The target is a dinitrogenase iron-molybdenum cofactor biosynthesis domain-containing protein from unclassified Planctomycetota.

Target sequence: MNPNDGRRRIALPLTGGRLAEHFGRCEQFVIYQTDPERGSVGPCEMVAAPPHQPGMLPGWLAEKGVDVIIARGMGPRAVREFESRGIEVVVGATDDHANTIILSYLSGDLASGGNVCDH

Starting nanobody, numbered sequentially along the chain: EVKLVESGGGLVQPGGSLRLSCAASGSSLIMNIFGWYRQTPGKQRDLVADIMSFGFINYGDSVKGRFTISRDNTKNTVYLQMNSLKPEDTAVYYCYGLFTWSKIYWGQGTQVTVSS

Predicted structure:
């Protein structure tokens, strides 16, 4: 039984503390627990990215229970790899700061598949 | 009720320093995310810096290397040390924070003016 149905774990790839330009070359992931229905942020954690290997990240993040990855961009093969593991891919984030991105995502200001709300 | 109270703003010459403080009252909980935005007239609020409960820190591009954020969880307080201040840093600085699973709380703002 999964008592956390409806909550989502959302990962953002980081380099230098900023959203990485390419998810596959990041130093770390920040992972937020979230409640999308309430638009709130729960506990968060920072994890070091595994050694760089093509194709490793979707499985690795799935093992960590990640439900969503938010990235600057992602190629269609990588999108299919994440989606095959049950991880939703959100691309087009233009902000660099993870907390700003996650709060915008939860407010409904990030468009799936293209646009990042910016003020 | 939870309140965020800023202090430490004021007038300073270019090249000077200020230290902002923001204390959260009305709760013994530790802020999950705690930090500062600023707003200049006619512009949107910009991230200055924030810090998470486990120590992860973000800085806005224009302040990185000059400003330092820190927190004291025993006082439920976040600090912003602002060095090498420039006229472009003139703004109202707003403290903000949230507990896990809470709404966002905002302070009333404190004016920082960098001018000769």
């Amino acid at each position: 039984m999964n008592p956390n149905d409806g909550r989502r774990r959302i990962a953002l790839p980081l380099t230098g503390g900023r959203l990485a330009e390419h998810f596959g070359r990041c130093e770390q992931f920040v992972i937020y627990q979230t409640d999308p229905e309430r638009g709130s942020v729960g506990p968060c954690e920072m994890v070091a990215a595994p050694p760089h290997q093509p194709g490793m990240l979707p499985g690795w993040l799935a093992e960590k229970g990640v439900d969503v990855i938010i990235a600057r961009g992602m190629g269609p093969r990588a999108v299919r790899e994440f989606e095959s593991r049950g991880i939703e891919v959100v691309v087009g984030a233009t902000d660099d700061h993870a907390n700003t991105i996650i709060l915008s995502y939860l407010s409904g200001d990030l468009a799936s598949g293209g646009n990042v709300c910016d003020h | 009720e939870v309140k965020l109270v800023e202090s430490g703003g004021g007038l300073v010459q270019p090249g000077g320093s200020l230290r902002l403080s923001c204390a959260a009252s009305g709760s013994s909980l530790i802020m999950n995310i705690f930090g500062w935005y600023r707003q200049t007239p006619g512009k949107q609020r910009d991230l200055v810096a924030d810090i998470m409960s486990f120590g992860f820190i973000n800085y806005g591009d224009s302040v990185k290397g000059r400003f330092t954020i820190s927190r004291d969880n025993t006082k439920n307080t976040v600090y912003l040390q602002m060095n090498s201040l420039k006229p472009e840093d003139t703004a109202v600085y707003y403290c903000y924070g949230l507990f896990t699973w809470s709404k966002i709380y905002w302070g009333q703002g404190t004016q920082v003016t960098v001018s000769s």

Every structure and outcome here comes from computer prediction, and none has been measured in a laboratory.

## Variant 1: N32T+L98V

What follows from N32T+L98V, which alters the binder's CDR1 and CDR3 together?

Predicted affinity is about the same, so the starting design remains the template, the best design so far and the basis for the next variant. Binder N32 hydrogen-bonds to the backbone of target G42, whereas threonine only brushes G42 and C44. At binder position 98, leucine and valine both merely graze target V41.

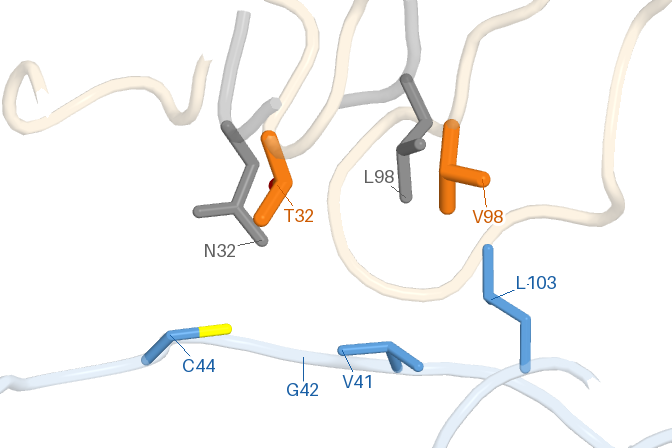
N32T+L98V near target V41, G42, C44 and L103, with old side chains in gray, new ones in orange and target residues in blue. Only one of the repeated predictions is pictured each time, with dashes for its possible hydrogen bonds; the text counts only contacts that most of the models share.

## Variant 2: N58V+W101N

How does the binder fare with N58V+W101N, in CDR2 and CDR3?

It is a far poorer predicted binder and cannot be placed reliably on the target. Binder N58 makes only glancing contacts, but W101 lies against target R7, Q33 to D35 and S40 to P43. Asparagine cannot cover the area of a tryptophan ring, making W101N the likelier cause, though the pair does not separate the two.

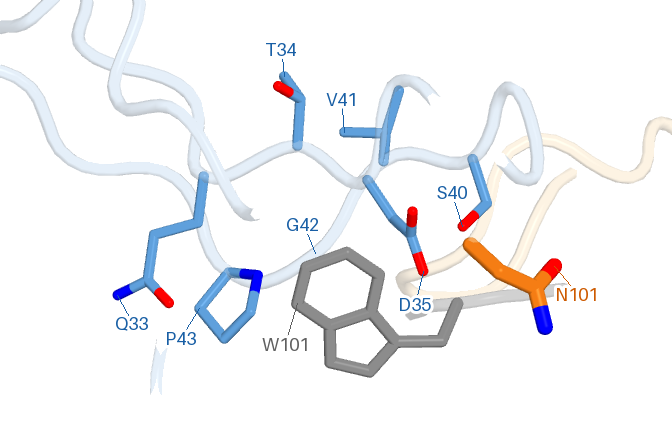
W101N laid onto the template's pose, beside target Q33 to D35 and S40 to P43.

## Variant 3: L98F

What does L98F do by itself in CDR3?

Predicted affinity is lower. The binder's leucine scarcely reaches target V41, while phenylalanine presses against both that strand residue and L103 on a target helix. A ring suits such nonpolar neighbors in principle, so the contacts do not explain the loss.

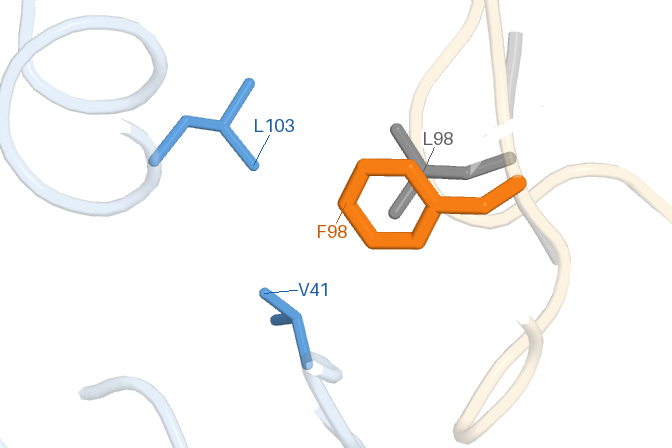
L98F beside target V41 and L103.

## Variant 4: I33F

How does I33F, which puts an aromatic ring in CDR1, compare with the template?

It is inferior by the score. Binder I33 rests on target N99, and phenylalanine additionally reaches target Y32, I102 and L103. The ring may be too bulky to sit comfortably against this helix: touching more residues need not mean fitting better.

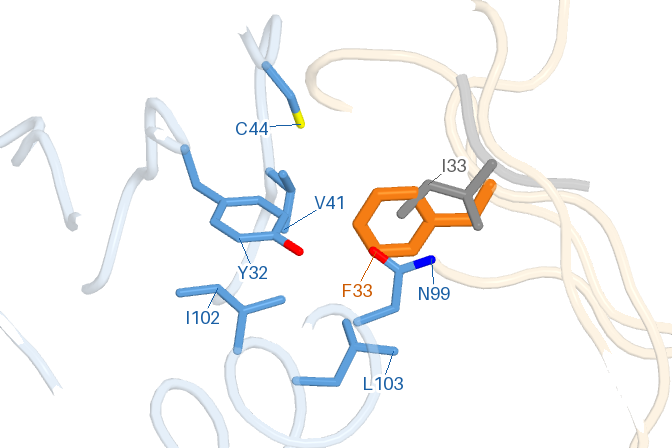
I33F among target Y32, V41, C44, N99, I102 and L103.

## Variant 5: M52F+F56L

What happens when M52F+F56L adds one ring to CDR2 and removes another?

The variant is expected to be a much weaker binder, and no dependable pose emerges. In the template, binder M52 lies against target C44, while F56 covers target L14, G17 and M46. Both replacements are still hydrophobic, which suggests that shape matters here, but either could be responsible.

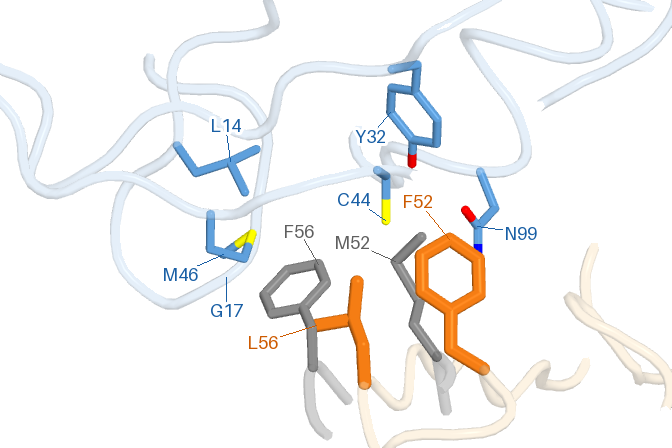
M52F+F56L with target L14, G17, Y32, C44, M46 and N99.

## Variant 6: F56L+Y96N

What is the effect of F56L+Y96N, which takes a ring from both CDR2 and CDR3?

The pair is predicted to be damaging. Binder L56 keeps target M46 but loses L14 and G17. At binder position 96, a faint contact moves from target N99 to L103. Reduced coverage at position 56 is a plausible cost, although its share cannot be separated from that of Y96N.

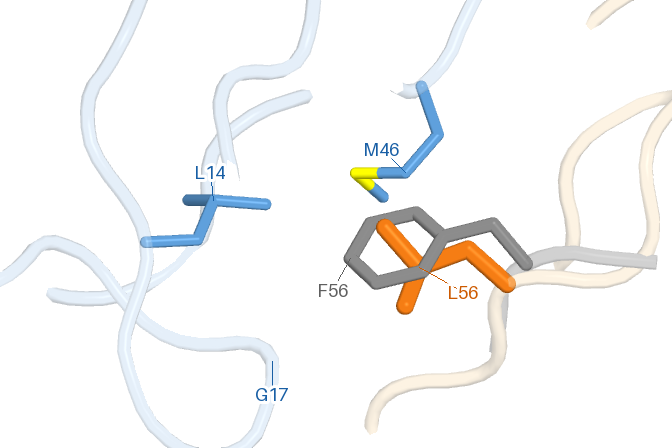
F56L beside target L14, G17 and M46.

## Variant 7: N32T+L98F

What comes of combining two earlier mutations as N32T+L98F?

This is a better predicted binder, and it becomes the template. Binder T32 gives up the hydrogen bond to target G42, and F98 settles against target V41 and L103. Elsewhere, binder Y37 gains contact with target L103 and binder M52 with target Y32, while binder W101 loses target S40.

L98F alone lowers predicted affinity, and N32T paired with L98V leaves it about unchanged, so the benefit appears to depend on the combination. Perhaps releasing the hydrogen bond lets the binder adjust around the new ring.

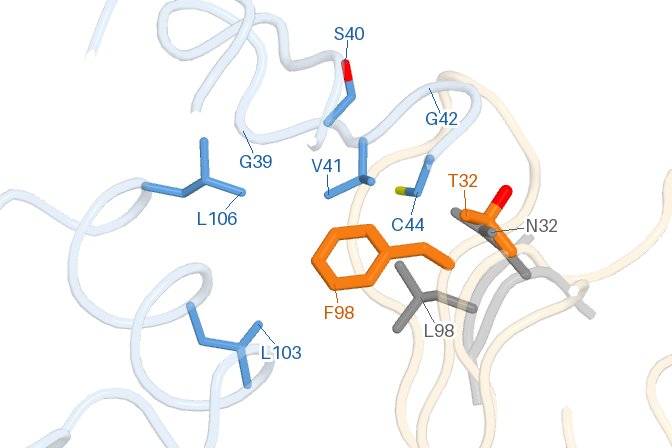
N32T+L98F with target G39 to G42, C44, L103 and L106.

## Variant 8: I33F

How does I33F behave in a template carrying N32T+L98F?

Predicted affinity is much lower. Binder F33 keeps isoleucine's contact with target N99 and adds Y32 and C44. Meanwhile, binder M52 loses target C44 and binder F54 loses target E45, suggesting that the ring intrudes on space used by CDR2.

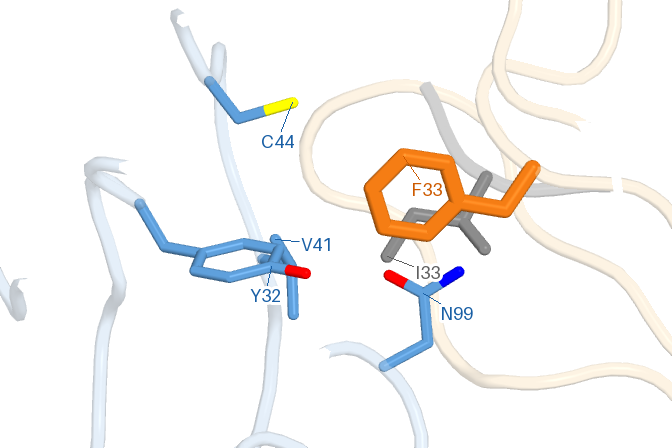
I33F near target Y32, V41, C44 and N99.

## Variant 9: W101E

What happens when W101E puts an acidic side chain in CDR3?

The variant is far inferior by the score, and its pose shifts. The tryptophan's broad packing and backbone hydrogen bond with target V41 give way to backbone bonds between binder E101 and target R38 and G39. Binder F54 also loses target C44 and E45, and binder Y37 loses target L103. A smaller, charged side chain probably cannot anchor the loop against these strands as the flat ring does.

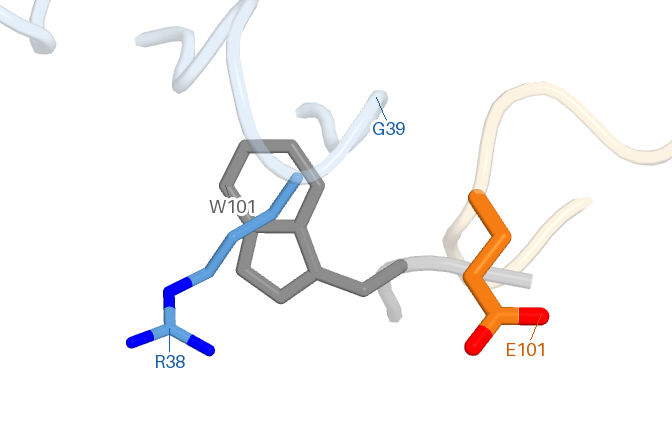
W101E near target R38 and G39, with the old binder laid onto the new pose.

## Variant 10: F56T

What does the single CDR2 mutation F56T do?

It is predicted to be severely damaging, leaving the binder's placement uncertain. Threonine is short and partly polar, so it is unlikely to span target L14, G17 and M46 as phenylalanine does. With no second mutation present, the loss traces to binder position 56.

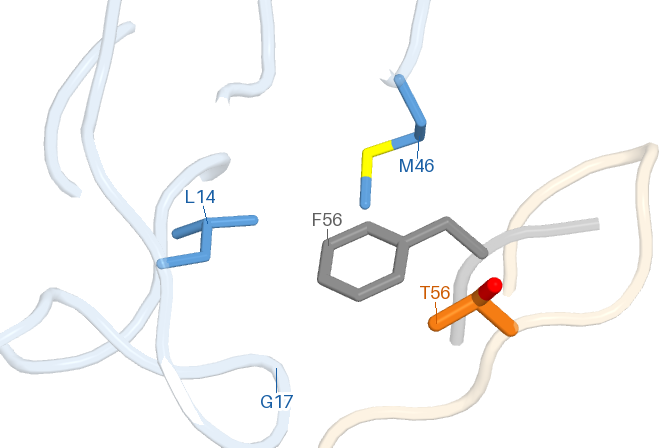
F56T with target L14, G17 and M46.

## Variant 11: M52R

How does M52R, an exchange of one long CDR2 side chain for another, turn out?

A much weaker binder is expected, with no trustworthy pose. In the template, binder M52 nestles among target Y32, C44 and N99. Arginine is also flexible, but it is larger and its charge is costly to bury. None of these neighbors offers an opposite charge, which may explain the result.

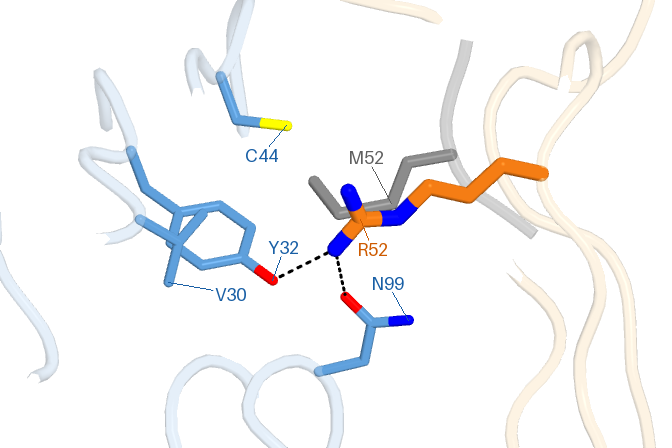
M52R with target V30, Y32, C44 and N99.

## Variant 12: Y96S+W101S

What results from placing two serines in CDR3 with Y96S+W101S?

Predicted affinity is far lower, and the arrangement of the complex is uncertain. Binder Y96 only skims target N99 and L103, whereas W101 spreads across the target's strands. Losing the tryptophan probably dominates, in keeping with W101E, but Y96S may contribute.

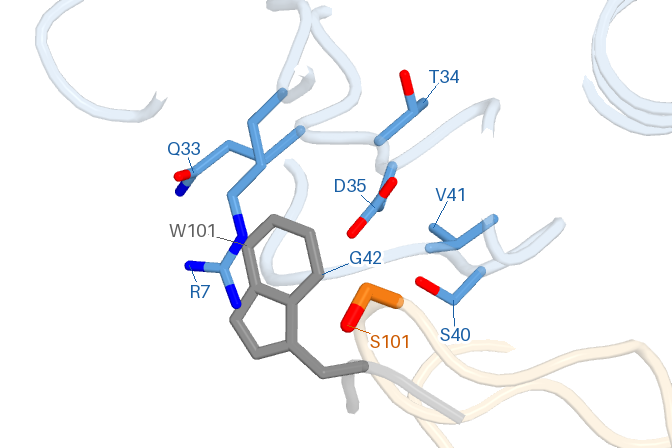
W101S laid onto the template's pose, near target R7, Q33 to D35 and S40 to G42.

## Variant 13: F54I+F99I

How does the binder respond to F54I+F99I, which replaces rings in CDR2 and CDR3?

The pair is predicted to be tolerated, with no clear gain, and is not carried forward. Binder I54 covers target C44, E45 and M46 as phenylalanine does, and position 99 stays at the fringe of target V41. Binder W106 gains contact with target L103. In this pairing, nonpolar side chains without rings seem sufficient.

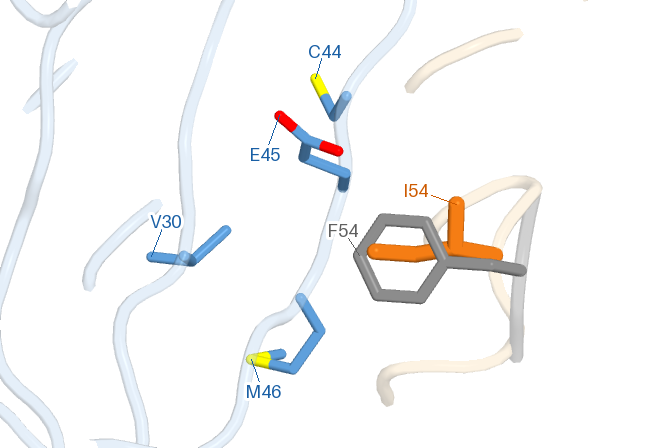
F54I beside target V30, C44, E45 and M46.

## Variant 14: Y59R

What is the effect of adding a positive charge to CDR2 with Y59R?

The result is a much poorer predicted binder. Both residues only lightly touch target R18 and H97, but elsewhere binder Y37 loses target L103, and binder M52 loses target C44 and N99. Repulsion from target R18 might unsettle the interface, though the local contacts do not establish a cause.

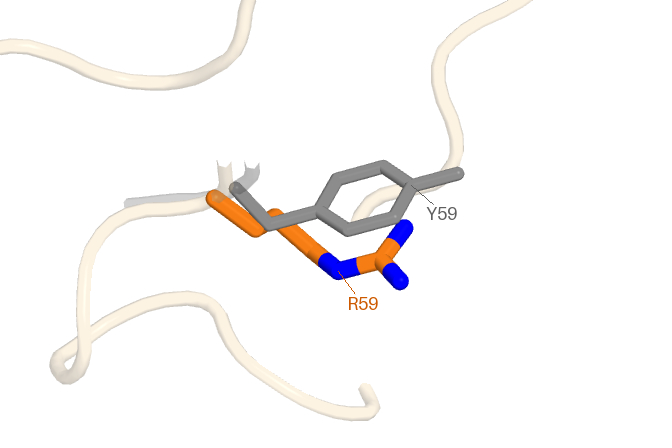
Y59R, with no target residue close enough to be drawn.

## Variant 15: S102T

What does S102T, which adds a methyl group in CDR3, do?

It is predicted to be advantageous and joins N32T+L98F in the template. Binder S102 only brushes target G39, S40 and V41, while T102 forms a backbone-to-backbone hydrogen bond with V41. Since the side chain does not make this bond, its role is probably indirect: branched threonine favors the extended shape suited to pairing with a strand.

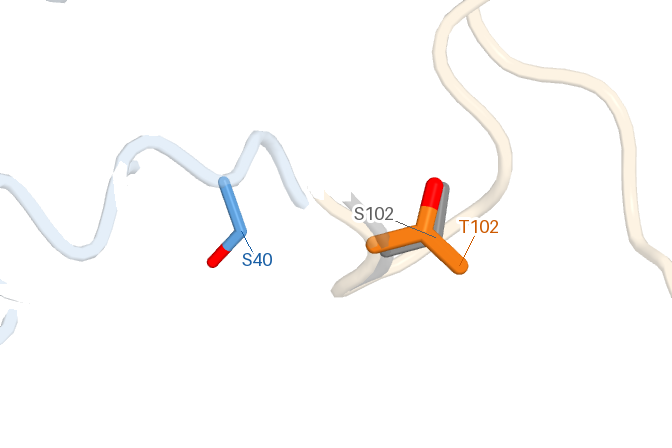
S102T beside target S40.

## Variant 16: I33F

With S102T now in the template, how does I33F fare?

It is expected to be a far weaker binder. Binder F33 adds target Y32 and V41 to the existing N99 contact, and binder D61 comes close to the similarly charged target D96. Crowding by the ring remains a reasonable inference, possibly compounded by this repulsion.

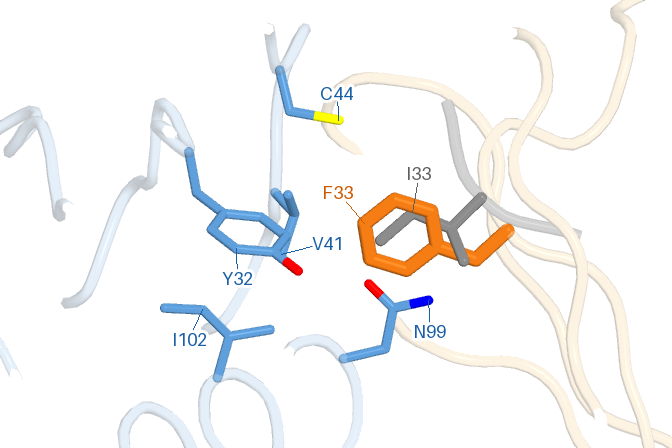
I33F among target Y32, V41, C44, N99 and I102.

## Variant 17: Y96N

What happens when Y96N is made alone at the base of CDR3?

Predicted affinity is lower. A marginal contact with target N99 is exchanged for one with target L103, and binder I33 gains target Y32. These changes do not account for the decline. The tyrosine may instead help support the binder's own structure.

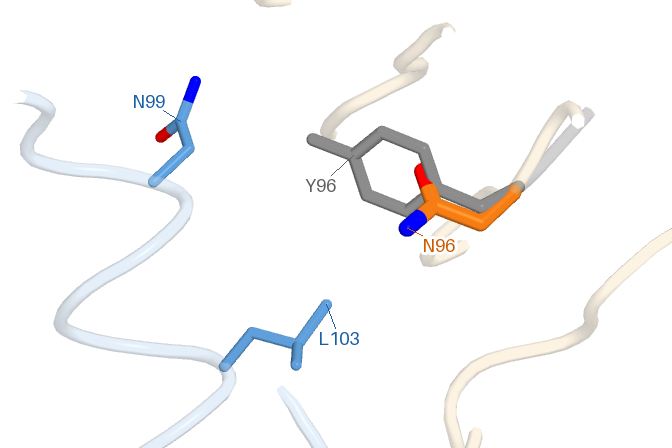
Y96N near target N99 and L103.

## Variant 18: L29V+I33F

How does the CDR1 pair L29V+I33F compare with the template?

It is greatly inferior by the score and yields no convincing pose. Binder L29 has no consistent target contact, while I33 rests on target N99. I33F alone is already very costly in this template, and shortening residue 29 does not rescue it.

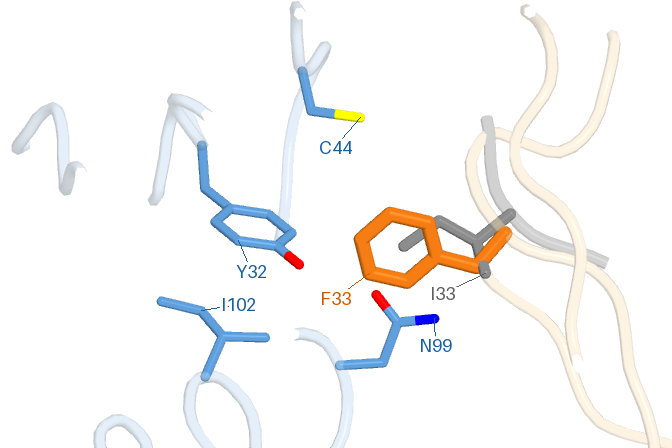
I33F with target Y32, C44, N99 and I102.

## Variant 19: I33F+Y96N

What follows when I33F+Y96N enlarges a CDR1 side chain and shrinks one in CDR3?

The pair is predicted to be highly damaging. Binder F33 still meets target N99, and N96 grazes target L103, but binder Y37 loses target L103 and binder M52 loses target Y32 and N99. Each mutation is unfavorable alone, and any room freed at position 96 apparently fails to accommodate the ring.

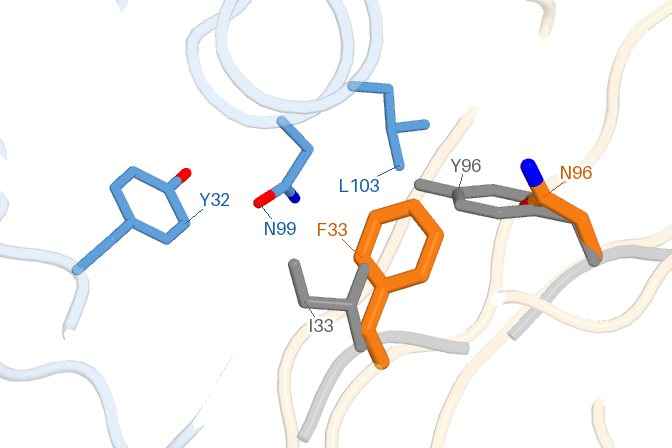
I33F+Y96N with target Y32, N99 and L103.

## What this target wants from a binder

The best design overall carries N32T+L98F+S102T. It is a better predicted binder than the starting nanobody, and its interface is modelled with confidence.

Final sequence: EVKLVESGGGLVQPGGSLRLSCAASGSSLIMTIFGWYRQTPGKQRDLVADIMSFGFINYGDSVKGRFTISRDNTKNTVYLQMNSLKPEDTAVYYCYGFFTWTKIYWGQGTQVTVSS

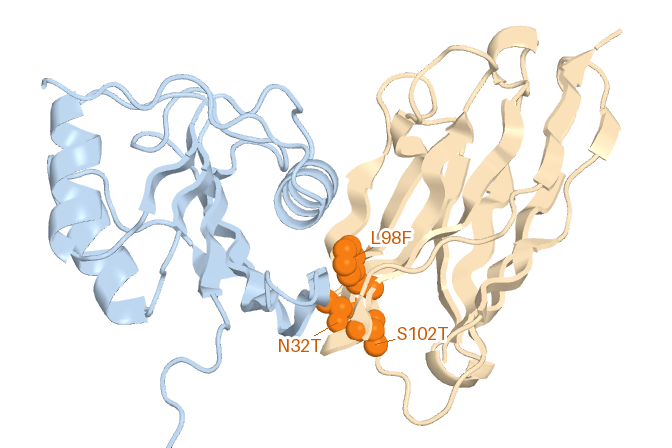
The whole final complex, with the target in pale blue, the binder in pale orange and the side chains that differ from the start as orange spheres.

The predictions favor a CDR3 that lies along the target strand containing V41. Binder W101 supplies a broad aromatic surface, and both it and T102 make backbone hydrogen bonds to that strand. Binder F98 bridges target V41 and the helix residues L103 and L106, but is favored only alongside T32 in these variants.

In CDR2, they favor a ring at binder position 56, against target G17 and M46, and a flexible, uncharged methionine at 52. Position 54 appears to accept isoleucine as well as phenylalanine. In CDR1, compact I33 suits the space beside target N99. Binder Y37 and D50 hydrogen-bond to target T100 and N99 respectively, and binder D61 forms a salt bridge with target R18, though no variant tests these positions.

The predictions argue against phenylalanine at binder position 33, arginine at 52 or 59, and smaller polar or charged replacements for the rings at 56, 96 and 101. They favor new contacts that leave the packing of CDR2 intact.